The target is a GAF domain-containing protein from Gammaproteobacteria.

Target sequence: MSENIAAIYKKLHDEMQNKVAIKLFTIMVLDPIEVTAKRAFTSHPTEYPTSGSKPTLVNRWSAQVIDNKTTFIANTTEEFADVFGDWKLINQLGCSSAVNIPVLKNGIVIGTVNVLDIENYFTKERVELLEAIVQEHTPELQQAFSNSLVSN

Starting minibinder: SKEEFIEMMIRITRTIEKKETRIEEVEEQIKENGNGDDPEVIEEIKQLVLQIARLFPLFDHLVRLALQ

This is the structural model for those sequences.
Amino acid sequence: MSENIAAIYKKLHDEMQNKVAIKLFTIMVLDPIEVTAKRAFTSHPTEYPTSGSKPTLVNRWSAQVIDNKTTFIANTTEEFADVFGDWKLINQLGCSSAVNIPVLKNGIVIGTVNVLDIENYFTKERVELLEAIVQEHTPELQQAFSNSLVSN
Amino acid sequence: SKEEFIEMMIRITRTIEKKETRIEEVEEQIKENGNGDDPEVIEEIKQLVLQIARLFPLFDHLVRLALQ
């Protein structure tokens, strides 16, 4: 990953941490044409390393986030365990809530900003703030996501 | 740009071909191994079919963008 792309992701992560403390932060870049996703940034590289592309499963999560372009919010493990196969590792890191915010270009979801914390952490107010932060950074994220896919 | 949208539409056809080829490979594996009732094999076919289906609305969206 180039220094410019890494700086874009770090800038977003730092701003979110300053306004809403977050235990686990990742960025997934989506290839909507290959129907794949890869982790491009992580706050926990041992447990959640950046690595290669995997198919994006078609399920209730991707219907909401990718097809309907709607933020996914789960405030208990029970709310995400059927769509997050890694729910046990999430709990081991002290997290029991998750928010996945889609980033769009030309009406197409090209990535997600993912934040996780303790049970019931993502109140309406916190989610709205996080969405506003993502919106402010969207032009830079669009550039970073496009460059990440081309570099293959 | 219009050229980018057209290029993405062409890539979609290539991806559909790849996924259809994978479905054919799984069919041949079922014939060779008799594993057509394995839940993992069924899930792979299901996901391939659903992923192809997801590409149709995306293709239509790109057509609209290219014609703007």

All structures and binding changes described here are computed predictions, not measurements.

Round 1 applies K19G/R54Q to the starting binder, the initial template. K19 rests on target V35, while R54 touches target V58, hydrogen-bonds to S62 and forms a salt bridge with D67. The pair is predicted to be very harmful to binding. G19 has no stable contact, Q54 only grazes the target, and binder F5 leaves target N106. Either swap could be responsible.

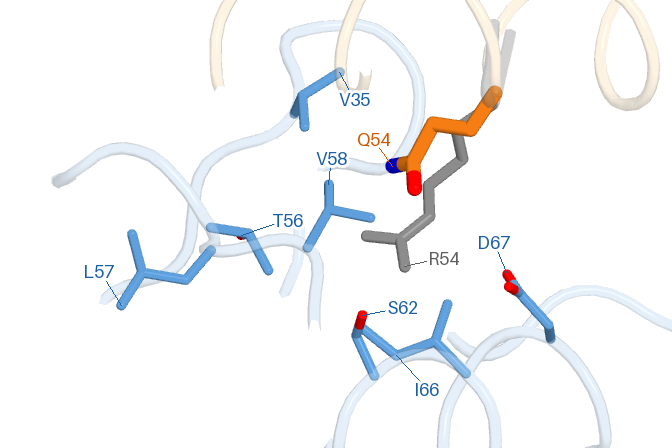
R54Q beside target V35, V58, S62 and D67, with the old side chain gray, the new one orange and target residues blue. Only one of the repeated predictions is pictured each time, with dashes for its possible hydrogen bonds; the text follows the consensus of the predictions, so the two can differ.

Round 2 tries T15V in the first helix, where the threonine hydrogen-bonds to target E34. The binder is predicted to be neither tighter nor looser, so the template stays. Valine lies against target I33 and E34, and this similarly sized side chain may make up in packing for the lost bond.

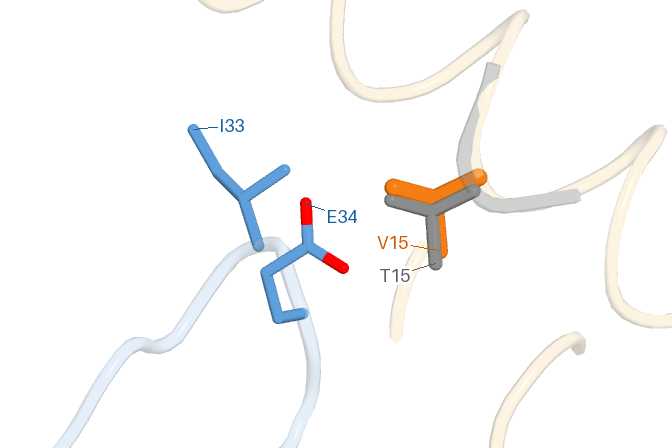
T15V with target I33 and E34.

Round 3 takes R54Q alone, replacing the second-helix arginine that reaches target V58, S62 and D67. The swap spares predicted affinity and is not kept. Glutamine makes only glancing contacts, so the salt bridge and hydrogen bond seem dispensable. The loss in round 1 therefore points to K19G, alone or in combination.

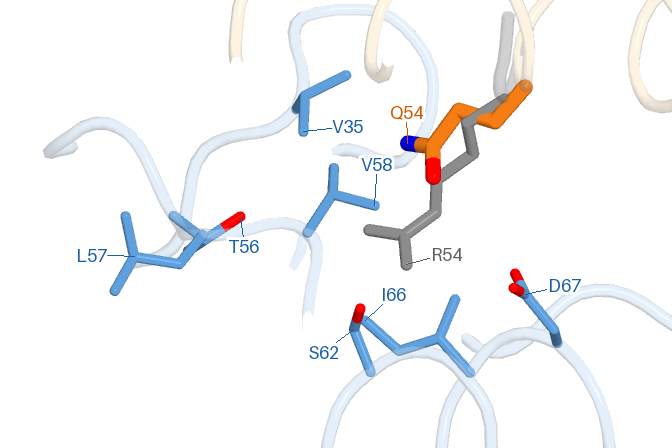
R54Q with target V35, V58, S62 and D67.

Round 4 makes L55F at a leucine seated on target I33 and V35. The variant's modelled binding falls far below the template's. Phenylalanine touches the same two residues, but binder L58 loses target I33 and contacts shift around target N106. The ring may be too bulky to let its neighbors settle.

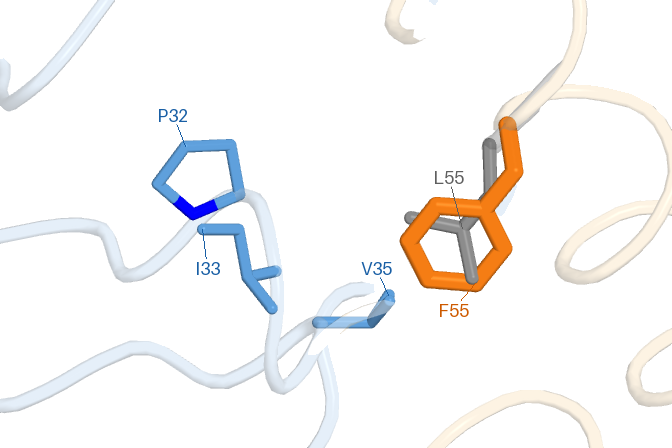
L55F with target P32, I33 and V35.

Round 5 introduces L62M, where the leucine just brushes target I108. The swap appears detrimental to predicted binding. Methionine packs more fully against I108, so the contacts do not explain the decline.

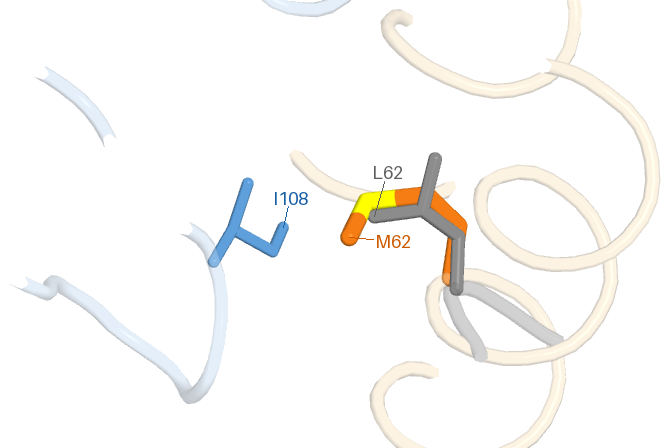
L62M with target I108.

Round 6 combines F5S/H61Y. F5 lies against target N106, and H61 hydrogen-bonds to that residue's backbone while touching target I108. With both in place, the binder is expected to bind worse. Serine makes no lasting contact, and tyrosine keeps I108 but lacks the hydrogen bond. Losing both holds on this target loop is a plausible cause.

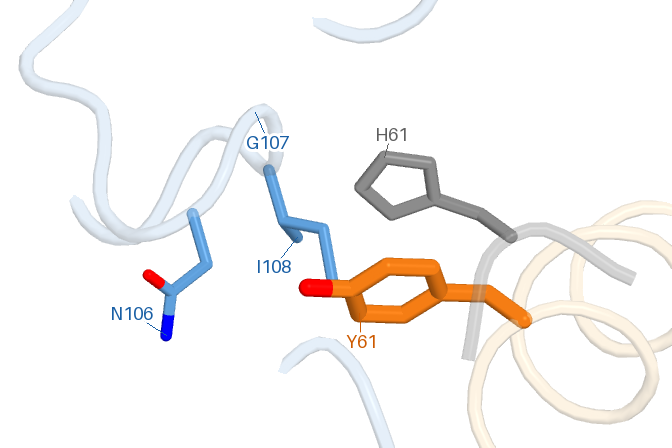
H61Y with target N106, G107 and I108.

Round 7 pairs Q47E/L50I. Both original residues touch target V58, and Q47 also bonds to its backbone and contacts target L57. The computed effect on binding is severely harmful. E47 keeps the bond but loses L57, I50 hardly reaches V58, and several binder contacts with target E34 and V35 disappear. Added negative charge near an acidic surface may contribute, though neither swap is isolated.

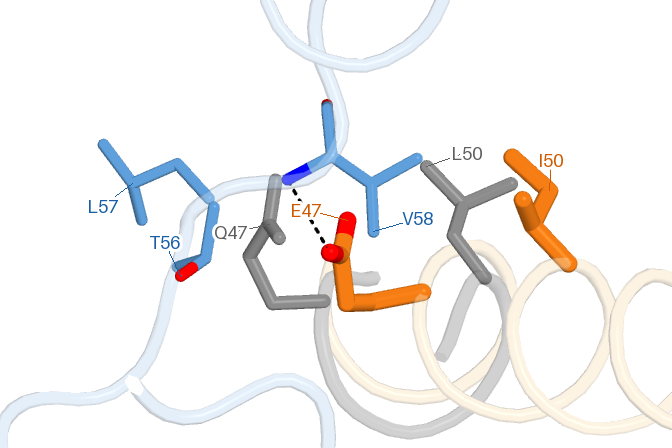
Q47E/L50I with target T56, L57 and V58.

Round 8 brings in L50A/L58Y. L50 meets target V58, and L58 sits among target P32, I33 and I108. The pair likely gives a looser binder than the template. Both new residues keep those partners, although binder F5 loses target N106. Tyrosine could be too large or polar for this hydrophobic spot, but the alanine may also matter.

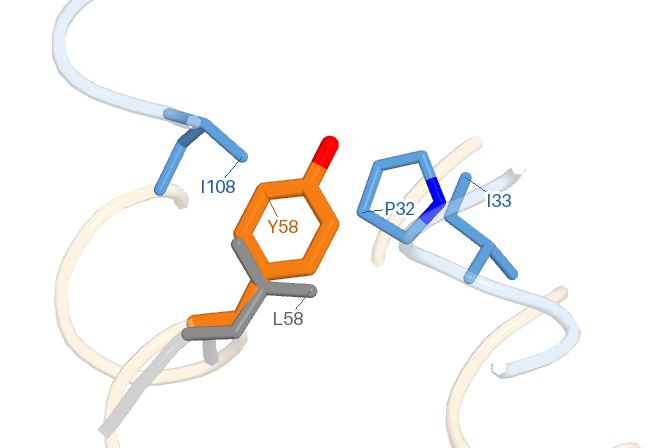
L58Y with target P32, I33 and I108.

Round 9 tests L50N, at the leucine that leans on target V58. Predicted affinity is essentially unchanged, and the template stands. Asparagine still reaches V58, suggesting that this contact does not need a hydrophobic side chain.

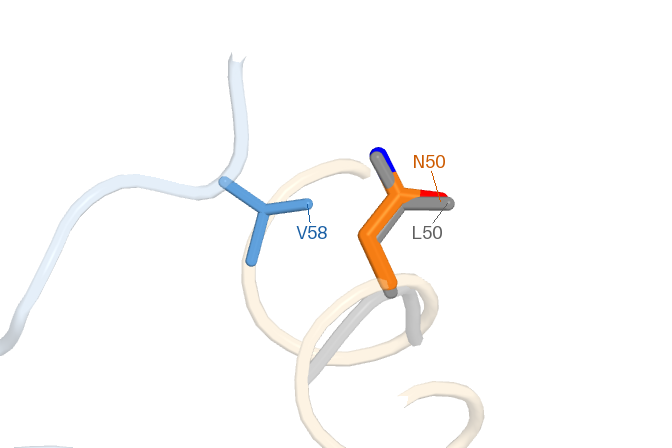
L50N with target V58.

Round 10 makes T15K, replacing the threonine bonded to target E34. The variant greatly underperforms the template in modelled binding. Lysine forms a salt bridge with E34, but binder K18 loses its own, and binder K19 and Q51 both come off target V35. Since valine is tolerated here, the long, charged side chain probably disturbs a spot suited to small ones.

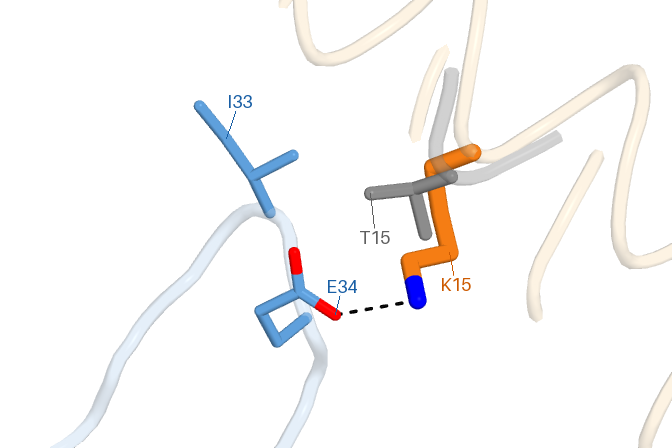
T15K with target I33 and E34.

Round 11 joins F5H/K19R, at residues touching target N106 and V35, respectively. The pair appears highly detrimental to predicted binding. Histidine has no consistent partner, arginine trades side-chain packing for hydrogen bonds to the backbone of target E34 and V35, and binder I12 loses target I33. The new bonds apparently cannot offset the lost packing.

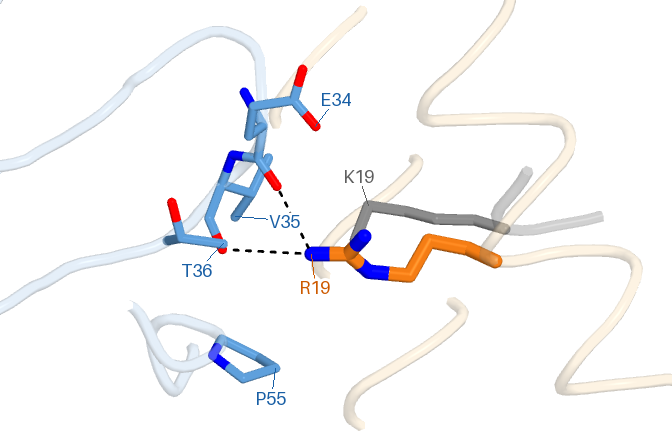
K19R with target E34, V35, T36 and P55.

Round 12 applies K18R/Q51Y. K18 forms a salt bridge with target E34, and Q51 rests on target V35. The modelled binder plausibly binds worse. R18 keeps the bridge, while Y51 bonds to the backbone of target I33 and E34 and packs against E34, V35 and V58. However, binder R11, K19 and R54 each lose an interaction, so the ring may be gaining contacts at its neighbors' expense.

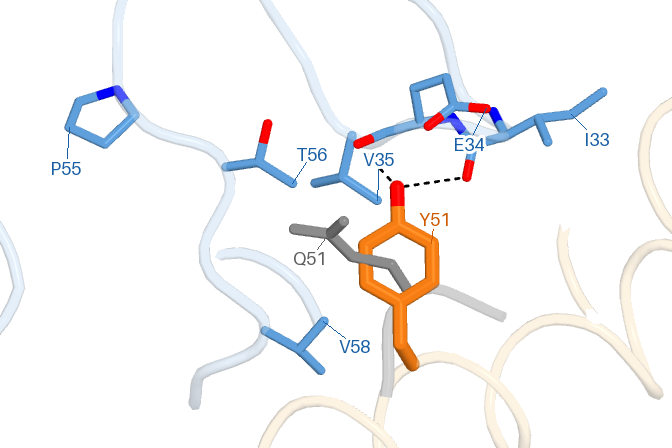
Q51Y with target I33, E34, V35 and V58.

Round 13 tries F5K/R11M. F5 contacts target N106, while R11 touches target I33 and forms salt bridges with D31 and E34. The predicted harm to binding is large. Lysine scarcely meets N106, and methionine keeps only I33. Leaving the two acidic residues without their arginine is a likely cost, though F5K may share the blame.

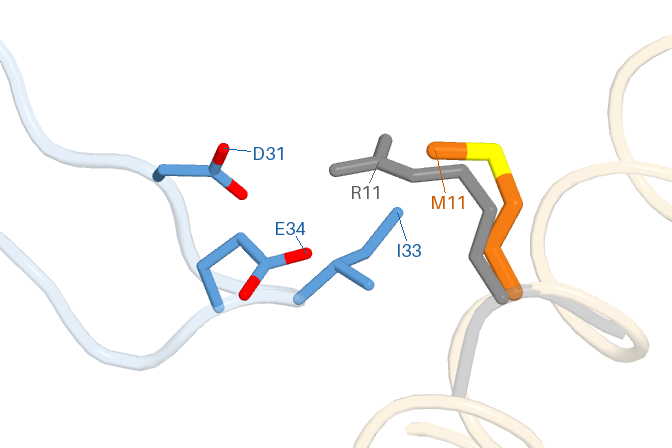
R11M with target D31, I33 and E34.

Round 14 combines Q51M/L55I in the second helix. Both original residues touch target V35, and L55 also covers target I33. The binder is expected to be much looser. M51 reaches target V35, P55 and L57, but I55 loses I33 and binder F5 slips off target N106. Isoleucine branches closer to the backbone than leucine and may be unable to span the patch.

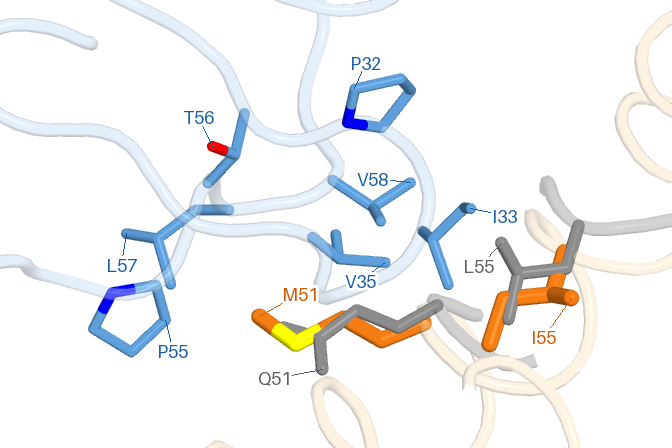
Q51M/L55I with target I33, V35, P55 and L57.

Round 15 takes Q51M alone, at the glutamine lying on target V35. The swap boosts predicted affinity, and this variant becomes the template. Methionine keeps the same partner, probably offering valine a better hydrophobic match while staying flexible. This implicates L55I in the previous round's loss.

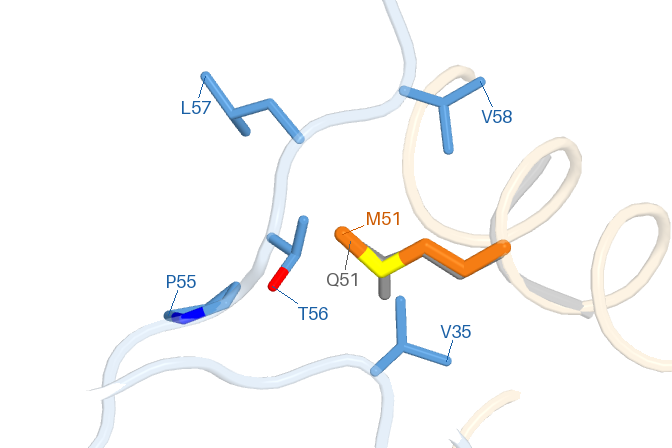
Q51M with target V35, P55, L57 and V58.

Round 16 adds L55I/L62Y to the new template. L55 spans target I33 and V35, and L62 skims target I108. Modelled binding falls well short of the template's. I55 again gives up I33, and although Y62 now touches that residue, binder F5 loses target N106. The result fits a preference for leucine at 55, but tyrosine's share is unknown.

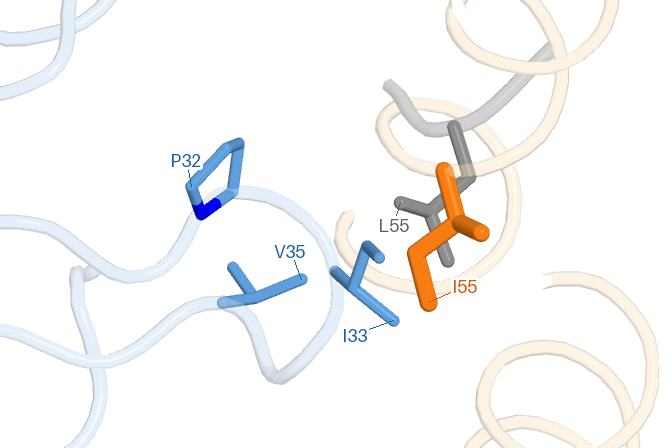
L55I with target P32, I33 and V35.

Round 17 makes L65I near the binder's C-terminus, where the leucine lightly touches target N106. The swap appears unfavorable for predicted binding. Isoleucine makes the same faint contact, so the interface offers no explanation, though isoleucine is generally less suited to helices.

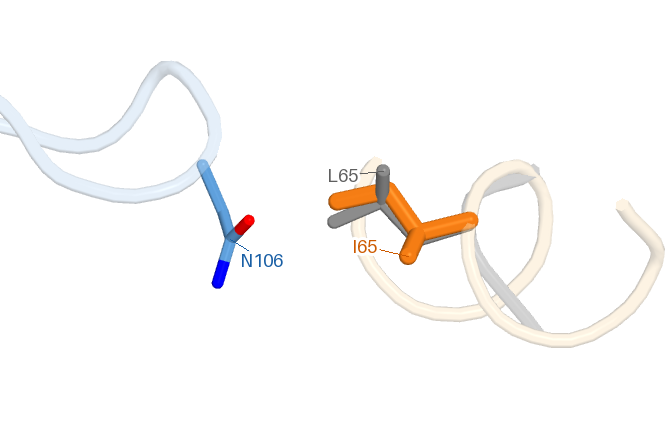
L65I with target N106.

Round 18 pairs I12T/V63A. I12 packs against target I33, while V63 has no persistent contact with the target. With both in place, the binder is predicted to bind better, and the pair is kept. T12 only grazes I33, A63 stays clear of the target, and binder K18 loses its salt bridge to target E34. These contacts do not account for the gain, and neither swap can be credited alone.

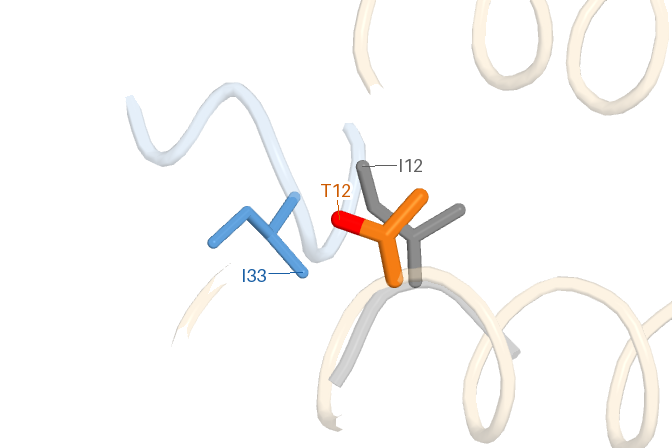
I12T with target I33.

The best design overall carries I12T/Q51M/V63A. Its modelled interface is confident, and it is predicted to bind better than the start.

Final sequence: SKEEFIEMMIRTTRTIEKKETRIEEVEEQIKENGNGDDPEVIEEIKQLVLMIARLFPLFDHLARLALQ

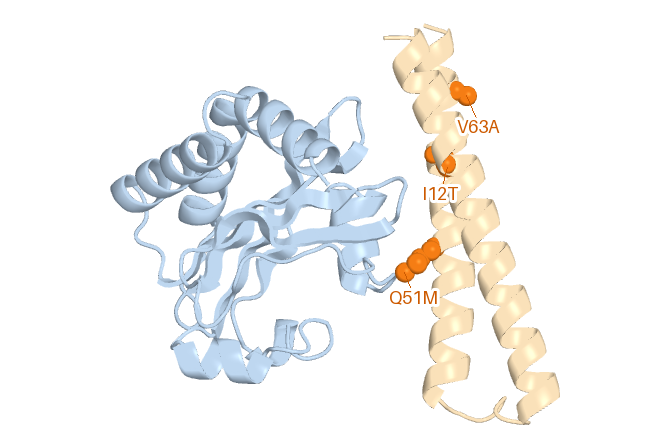
The final complex, with the target pale blue, the binder pale orange and side chains that differ from the start as orange spheres.

The predictions favor a binder that covers target P32, I33, V35 and I108 with moderately sized hydrophobic side chains: methionine at 51 and leucine at 55 and, less certainly, 58. Position 15 suits a small residue such as threonine or valine. Paired swaps also argue tentatively for keeping binder R11 against target D31 and E34, K19 on target V35, Q47 on target L57 and V58, and F5 and H61 at target N106. Binder positions 50 and 54 each accept a neutral polar replacement.

The predictions disfavor lysine at 15, phenylalanine or isoleucine at 55, and the tested replacements for the leucines at 62 and 65. Every variant that introduces an aromatic ring fares worse, though most carry a second swap. Extra contacts often accompany weaker predicted binding, so the better choice seems to be a side chain that fits without displacing its neighbors.